# A nanobody against a Nannocystis STAS/SEC14 domain-containing protein

The surface this nanobody covers is largely helical, with hydrophobic side chains lying beside basic ones. It belongs to a STAS/SEC14 domain-containing protein from Nannocystis, and the sequence shown may be one domain of that protein. All structures and binding outcomes here are computational estimates, and none has been measured.

Target sequence: MAIKTASQPLQLTREADIVHLVFRGPFVLEHARTVHEFLAQVMAETGRCYLLADMSQMDGIPTDTRRYVGEWHKQHTVSGVAVYGASFATRALATLMFQAVRIVGNQHIEMEFFRDEADARRWIADHAAERFGAAGGPHVVR

Starting nanobody: EVQLVESGGGLVQAGGSLRLSCVASGITLKDDVLAWYRQPPGNERDWVATIRESNAQYADSVKGRFTVSRDNAKNTLYLQMNSLEPEDTATYYCVDYDNDIWGQGTLVTVSS

Predicted complex (target, then binder):
């Protein structure tokens, strides 16, 4: 008989308009609720929010999580998503989730994959500068 | 038992057309996020197209050549493939994202 663990600890930190997510194992519903409530708060406070997600240790997306994330994007958005560290298998699943988010939420959010955190952060900085301008103070580089 | 079964694959000459079908049993596809993936020989699975209701999105490599559609009365997802190229050779998989179900695949071979 297998004992099911409720969830793994979630590392979620805010750097101005960047929300940095690190976790391992499946992206379960309680993770998704916590992350997306935080994203909504940052968007409400600043008008801009980038999700920076380490997917190197991700192991699947349960069906209740998939439904929740899709429904969330019907009424919420973020400025962009940068994912790093994903394996080929993880990248295939994350791609499908990105397409589902766009189609269910009727939104076009730029969501990109990177080899490492440095490249992901560079993309966020470039994207923010182009979209919000270089004169945004500390938010432009984060 | 819940299944997605692809059919319609085969050998086709470059420039030709082929229509793949994916019939679902044990579930209703009506509002689900559905997709086609393909796996070229010796390579990883690549996303091809996604559809929900009437909204569809396509990989850049197939835009303008492939069309995804659905027939809810037949509980069937389709992929119309036109202007086929040898690089389209792959096993094509039907996917129900919301239920995390993949079909067994149907092989498409495009000869030069």
């Amino acid at each position: 008989m297998a004992i099911k663990t409720a969830s793994q600890p979630l590392q979620l930190t805010r750097e101005a308009d960047i929300v940095h997510l690190v976790f391992r194992g499946p992206f379960v519903l309680e993770h998704a609720r916590t992350v997306h409530e935080f994203l909504a708060q940052v968007m409400a406070e600043t008008g801009r929010c980038y999700l920076l997600a380490d997917m190197s240790q991700m192991d699947g997306i349960p069906t209740d999580t998939r439904r929740y994330v899709g429904e969330w994007h019907k009424q919420h958005t973020v400025s962009g998503v940068a994912v790093y560290g994903a394996s080929f298998a993880t990248r295939a699943l994350a791609t499908l989730m990105f397409q589902a988010v766009r189609i269910v939420g009727n939104q076009h959010i730029e969501m990109e994959f990177f080899r490492d955190e440095a490249d992901a952060r560079r993309w966020i900085a470039d994207h923010a500068a182009e979209r919000f301008g270089a004169a945004g103070g500390p938010h432009v580089v984060r | 038992e819940v299944q997605l079964v692809e059919s319609g694959g085969g050998l086709v000459q470059a420039g030709g057309s082929l229509r793949l079908s994916c019939v679902a049993s044990g579930i209703t596809l009506k509002d689900d996020v559905l997709a086609w993936y393909r796996q070229p020989p010796g390579n990883e699975r690549d996303w091809v197209a996604t559809i929900r209701e009437s909204n569809a999105q396509y990989a850049d490599s197939v835009k303008g050549r492939f069309t995804v559609s659905r027939d809810n009365a037949k509980n069937t997802l389709y992929l119309q493939m036109n202007s086929l190229e040898p690089e389209d050779t792959a096993t094509y998989y039907c996917v129900d994202y919301d239920n995390d179900i993949w079909g067994q695949g149907t092989l498409v071979t495009v000869s030069s």

Numbering runs sequentially along each chain and follows no antibody scheme. At the start, the nanobody's framework residues Tyr37, Glu44 and Trp47 lie across the target's Phe88, Ala92, Thr95, Leu96 and Gln99. CDR1 and CDR2 meet target Ala100 and Ile103, while CDR3 reaches Arg66 and Met97. Each step mutates the running best, initially this nanobody, and is compared with it.

## Step 1: Ile51 and Arg52

What happens with tryptophan in place of both Ile51 and Arg52 in the binder's CDR2?

Result: The pair is predicted to be severely damaging and is dropped. Ile51 only grazes target Ile103, while Arg52 rests against it, close to the like charge of target Lys74. The variant has no reliable pose. Two adjacent bulky rings may crowd the loop, but neither can be blamed individually.

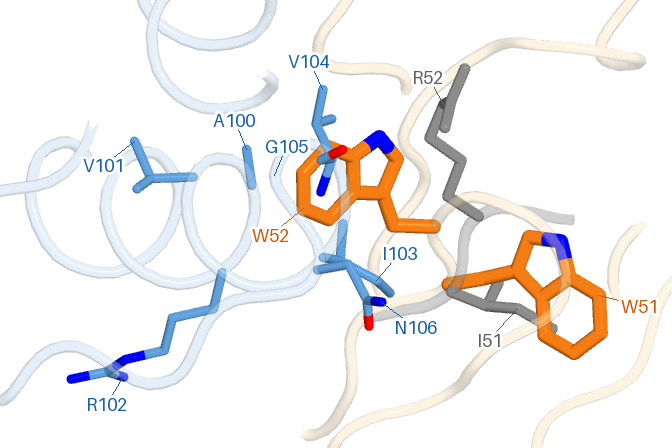
Tryptophan in place of Ile51 and Arg52, laid onto the earlier pose near target Arg102, Ile103 and Val104, with old side chains gray, new ones orange and target residues blue. Dashes in these pictures mark polar contacts in a single prediction; some don't hold up in repeat predictions, and the text doesn't count them.

## Step 2: Asp100

How does the binder fare with tyrosine in place of Asp100 in CDR3?

Result: It is predicted to bind far more weakly, so aspartate stays. Asp100 forms a salt bridge with target Arg66. Tyrosine hydrogen-bonds to that arginine through its backbone and also touches Arg67, Gly70, Met97 and Ala100, but it has no charge to offer. The pose shifts, and binder Tyr37 loses its hydrogen bond to target Ala92. The wider contact apparently cannot make up for these losses.

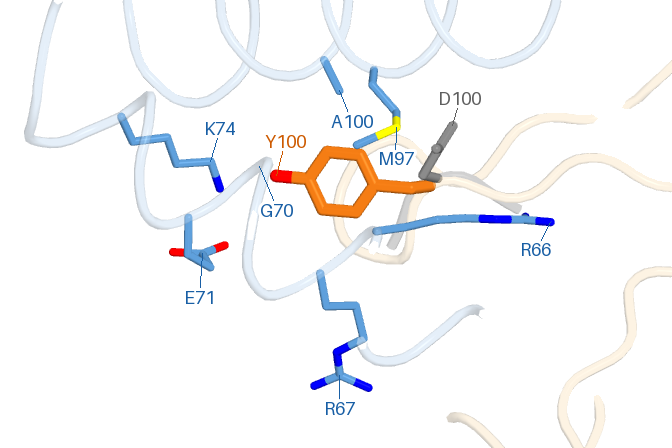
Tyrosine in place of Asp100 near target Arg66, Arg67, Met97 and Ala100, with the old binder laid onto the new pose.

## Step 3: Tyr97

What comes of phenylalanine in place of Tyr97 in CDR3?

Result: This mutation is expected to hurt badly and is discarded. Tyr97 nestles against target Arg66, Leu96, Met97 and Ala100, and its backbone hydrogen-bonds to Arg66. With phenylalanine, no dependable pose emerges. Only a hydroxyl is removed, and these contacts do not explain why that costs so much.

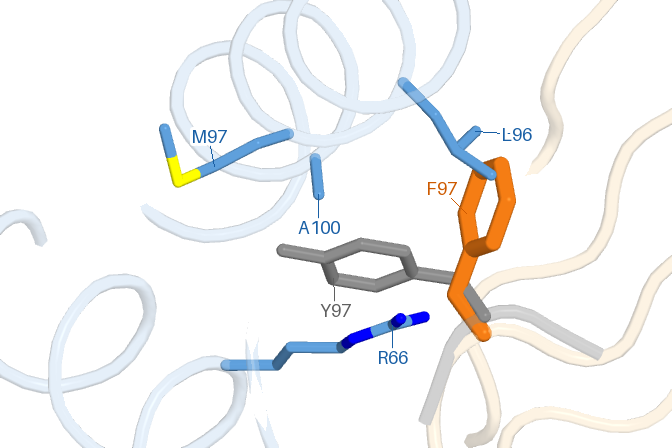
Phenylalanine in place of Tyr97, laid onto the earlier pose beside target Arg66, Leu96, Met97 and Ala100.

## Step 4: Asp98

What is the effect of phenylalanine in place of Asp98 in CDR3?

Result: The variant is predicted to bind more tightly and becomes the running best. Asp98 merely brushes target Thr63 and makes no salt bridge, despite the arginines nearby. Phenylalanine lies against target Arg66, Arg67 and Val104. Arginine's long chain and flat charged tip make good partners for an aromatic ring, which probably accounts for the gain.

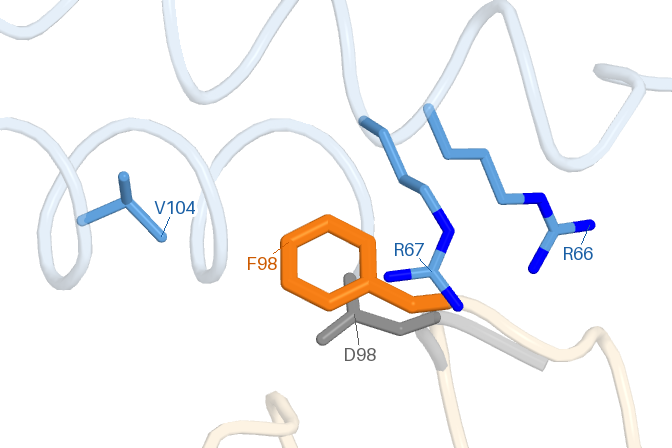
Phenylalanine in place of Asp98, with target Arg66, Arg67 and Val104.

## Step 5: Asn55 and Phe98

How does histidine do in place of both Asn55 in CDR2 and Phe98 in CDR3?

Result: Much weaker binding is predicted, and neither mutation is kept. Asn55 touches target Ile103, and Phe98 covers Arg66, Arg67 and Val104, but the variant cannot be placed with confidence. A smaller, more polar ring may suit the arginines less well, though the change at 55 could equally be responsible.

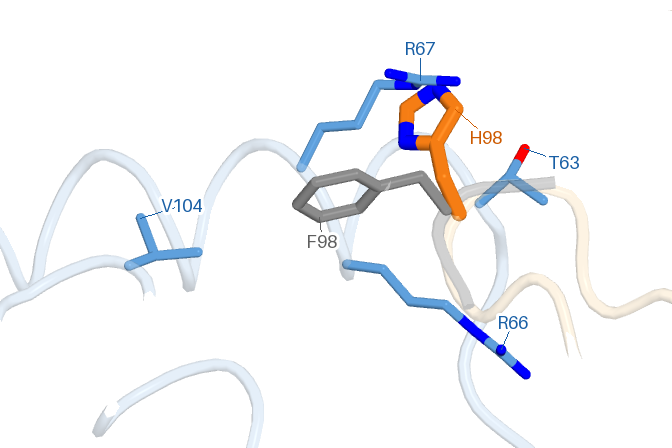
Histidine in place of Phe98, laid onto the earlier pose near target Thr63, Arg66, Arg67 and Val104.

## Step 6: Ala35 and Thr50

What follows from valine in place of Ala35 in CDR1 and aspartate in place of Thr50 in CDR2?

Result: Together they are predicted to be highly damaging, and the running best stands. Ala35 sits at the fringe of target Leu96, while Thr50 presses on Gln99 and Ile103. No trustworthy pose is found for the pair. Valine might lack room, or aspartate might bury a charge against an uncharged surface.

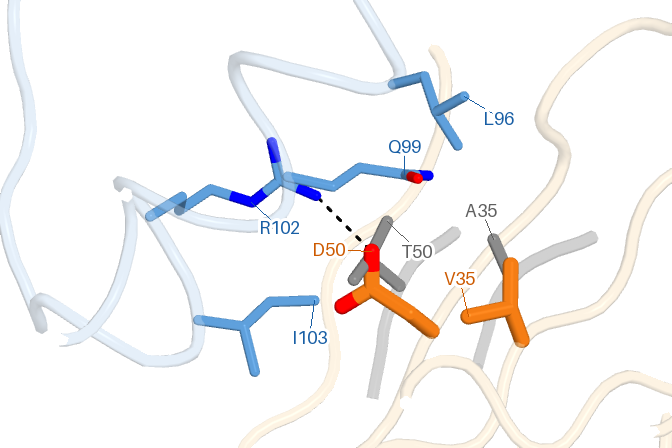
Valine in place of Ala35 and aspartate in place of Thr50, with target Leu96, Gln99 and Ile103.

## Step 7: Asn55

What does glycine do in place of the binder's Asn55?

Result: It is expected to hurt greatly and is set aside. Asn55 leans on target Ile103, whereas the glycine variant has no convincing pose. Removing the side chain may both sacrifice that contact and loosen CDR2.

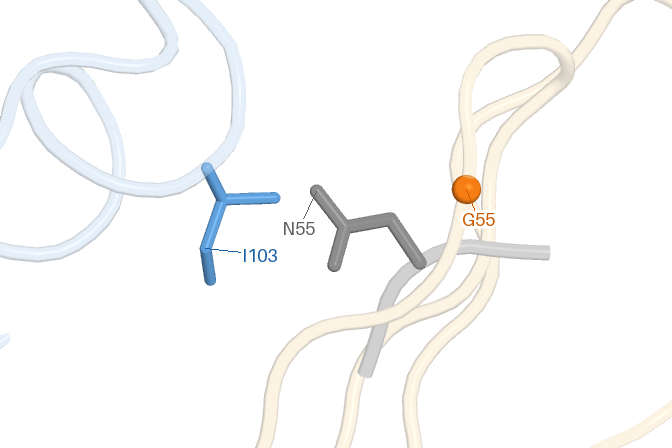
Glycine in place of Asn55, beside target Ile103.

## Step 8: Asn55

What does serine do in place of the same Asn55?

Result: Serine is predicted to be tolerated, with no clear gain, so asparagine remains. Both side chains touch target Ile103. Set beside glycine, this suggests that even a small side chain is enough here and that the amide is dispensable.

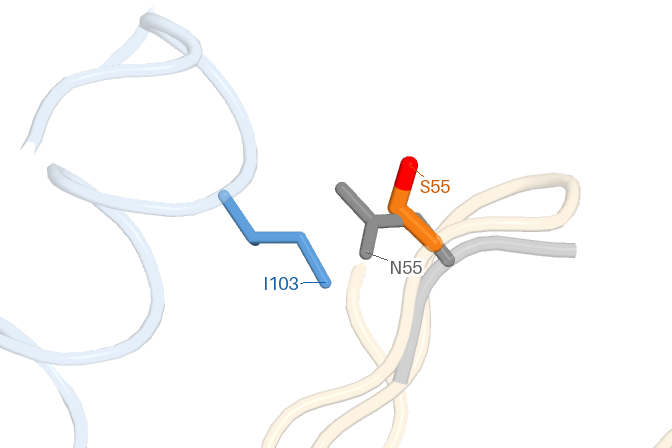
Serine in place of Asn55, beside target Ile103.

## Step 9: Asp100

How does the binder respond to serine in place of Asp100?

Result: Predicted binding is far weaker, and the mutation is rejected. Serine cannot reproduce the salt bridge to target Arg66, and the variant lacks a reliable pose. Since a large and a small neutral replacement both fare poorly, the negative charge is probably what counts.

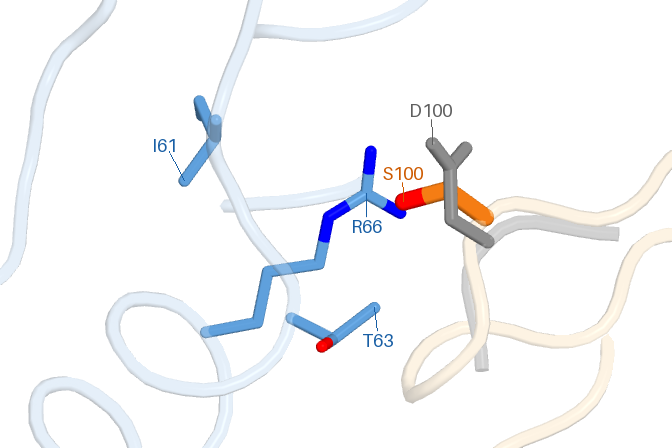
Serine in place of Asp100, laid onto the earlier pose near target Ile61, Thr63 and Arg66.

## Step 10: Phe98 and Asn99

What happens in CDR3 with tyrosine in place of Phe98 and aspartate in place of Asn99?

Result: The pair is expected to make little difference and is not carried forward. Tyrosine keeps the ring against target Arg66 and Arg67 and adds a backbone hydrogen bond to Thr63, but loses Val104. Asn99 hydrogen-bonds to target Arg67, whereas aspartate only skims Thr63. An opposite charge nearby does not guarantee a salt bridge.

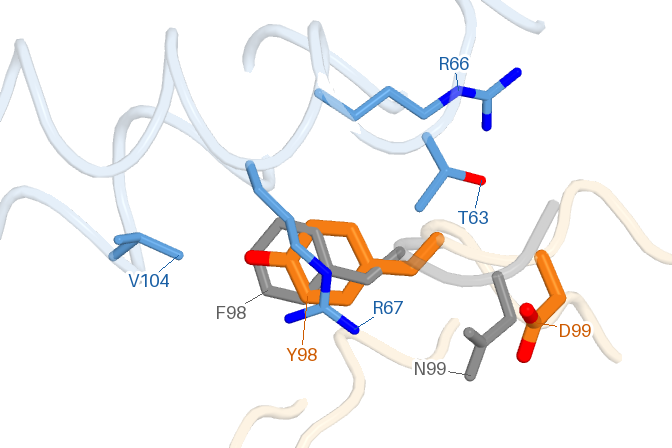
Tyrosine in place of Phe98 and aspartate in place of Asn99, with target Thr63, Arg66, Arg67 and Val104.

## Step 11: Arg52 and Asn99

What comes of asparagine in place of the binder's Arg52 and lysine in place of its Asn99?

Result: Predicted binding is about the same, leaving the running best unchanged. Asparagine at 52 removes the positive charge near target Lys74 and hydrogen-bonds to the backbone of Ile103, though it gives up Val104. Lysine at 99 trades a hydrogen bond with target Arg67 for a like charge beside it. The effects may cancel, or each may be small.

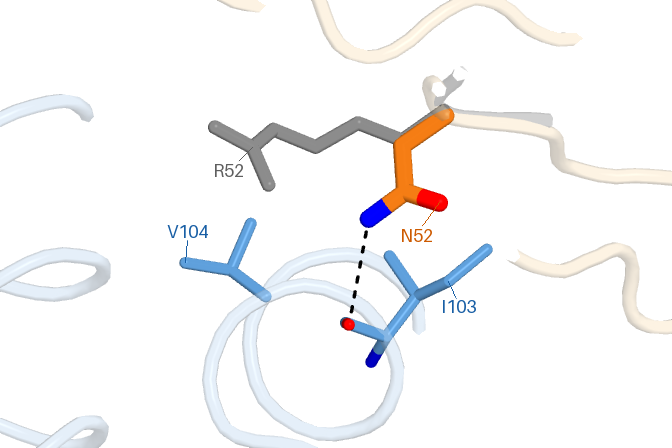
Asparagine in place of Arg52, with target Ile103 and Val104.

## Step 12: Arg52 and Gln57

How does the binder fare with tyrosine in place of Arg52 and leucine in place of Gln57 in CDR2?

Result: The combination is predicted to be advantageous and becomes the running best. Tyrosine keeps arginine's contacts with target Ile103 and Val104 without bringing a positive charge near Lys74. Gln57 only grazes target Gln99, Arg102 and Ile103, whereas leucine settles against the last two. Better nonpolar cover for this patch is a plausible reason, although the credit cannot be divided between the mutations.

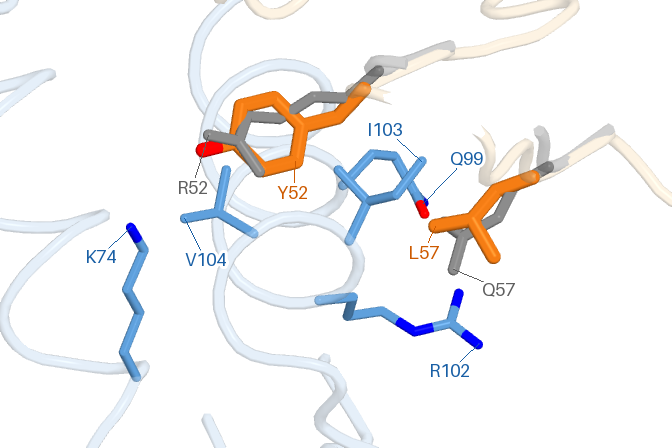
Tyrosine in place of Arg52 and leucine in place of Gln57, with target Lys74, Arg102, Ile103 and Val104.

## Step 13: Asn55 and Asn99

What is the effect of lysine in place of the binder's Asn55 and histidine in place of its Asn99?

Result: Both together are predicted to be tolerated without improvement, and neither is adopted. Lysine retains the contact with target Ile103 and adds a hydrogen bond to its backbone. Asn99 now only brushes target Thr63, and histidine stays similarly peripheral to Thr63 and Arg67. Elsewhere, binder Val95 comes to rest on target Leu96. These extra contacts seem to add little.

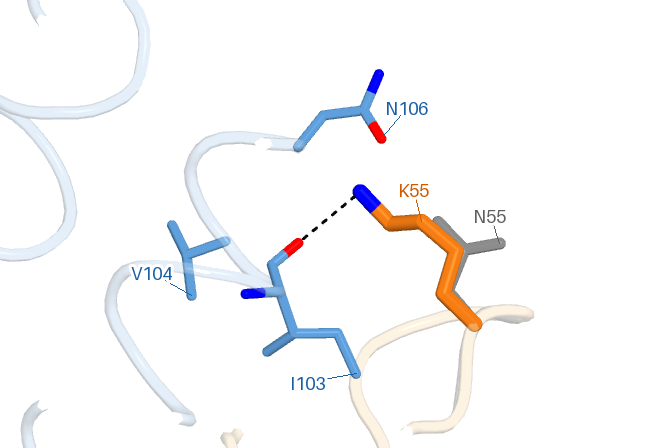
Lysine in place of Asn55, with target Ile103, Val104 and Asn106.

## Step 14: Tyr97 and Phe98

What follows in CDR3 from tryptophan in place of Tyr97 and glutamate in place of Phe98?

Result: This variant is predicted to bind much more weakly and is dropped. Tryptophan keeps target Arg66, Leu96 and Met97 and gains a hydrogen bond to the backbone of Leu93, but loses Ala100. Glutamate barely reaches target Thr63 and Arg66, giving up the ring's packing on both arginines.

The framework's contacts change too. Binder Glu44 gains a salt bridge to target Arg91, but Tyr37 loses its hydrogen bonds to the backbone of target Ala92 and Leu96, and Trp47 leaves target Thr95. Either mutation could underlie the decline.

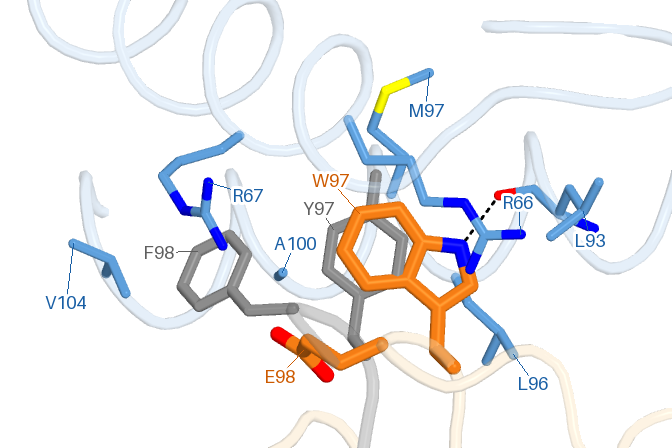
Tryptophan in place of Tyr97 and glutamate in place of Phe98, with target Arg66, Arg67, Leu93, Leu96, Met97 and Ala100.

## Step 15: Val95

What does alanine do in place of the binder's Val95 in CDR3?

Result: It is expected to hurt, so valine stays. Val95 lightly touches target Leu96, and alanine makes no steady contact with the target. So faint a contact hardly explains the loss, and valine may also support neighbouring binder residues.

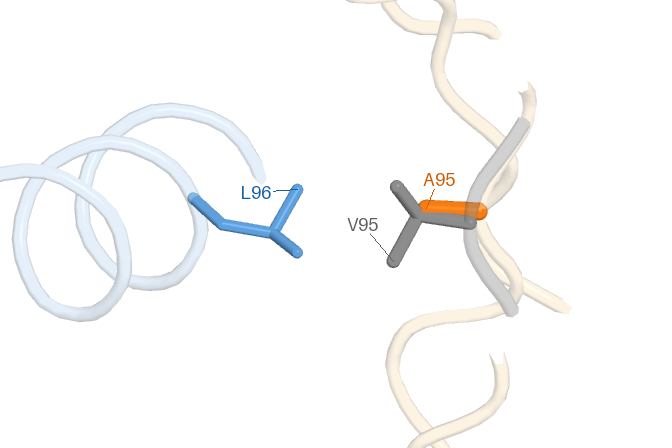
Alanine in place of Val95, near target Leu96.

## The overall best

The best design comes from step 12 and carries tyrosine in place of Arg52, leucine in place of Gln57 and phenylalanine in place of Asp98. It is predicted to bind more tightly than the starting nanobody, with a confidently modelled interface.

Final nanobody: EVQLVESGGGLVQAGGSLRLSCVASGITLKDDVLAWYRQPPGNERDWVATIYESNALYADSVKGRFTVSRDNAKNTLYLQMNSLEPEDTATYYCVDYFNDIWGQGTLVTVSS

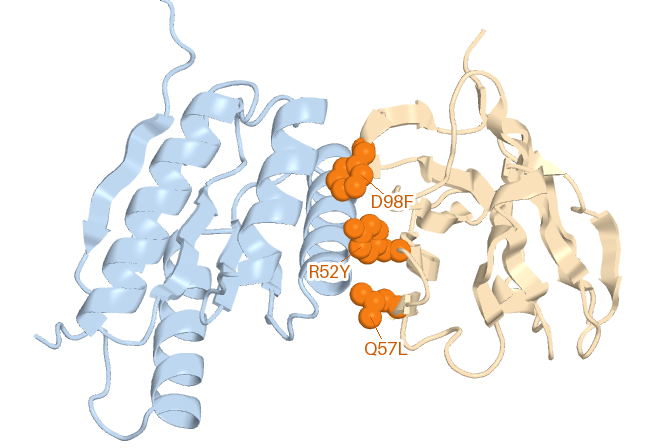
The whole final complex, with the target pale blue, the binder pale orange and the side chains that differ from the start as orange spheres.

## What does this target want from a binder?

Around target Arg66 and Arg67, the predictions favor a CDR3 with tyrosine at 97, phenylalanine or perhaps tyrosine at 98, and aspartate at 100 for the salt bridge. Position 99 accepts varied side chains, and valine is preferred to alanine at 95.

Over target Arg102, Ile103 and Val104, they favor Tyr52 together with Leu57, and a side chain at 55, where asparagine and serine both serve. Framework Tyr37, Glu44 and Trp47 cover the stretch from target Phe88 to Gln99, though their importance is untested by mutation.

The predictions argue against neutral replacements for Asp100, glycine at 55 and even phenylalanine at 97. The disfavored pairs are tryptophans at 51 and 52, histidines at 55 and 98, Val35 with Asp50, and Trp97 with Glu98.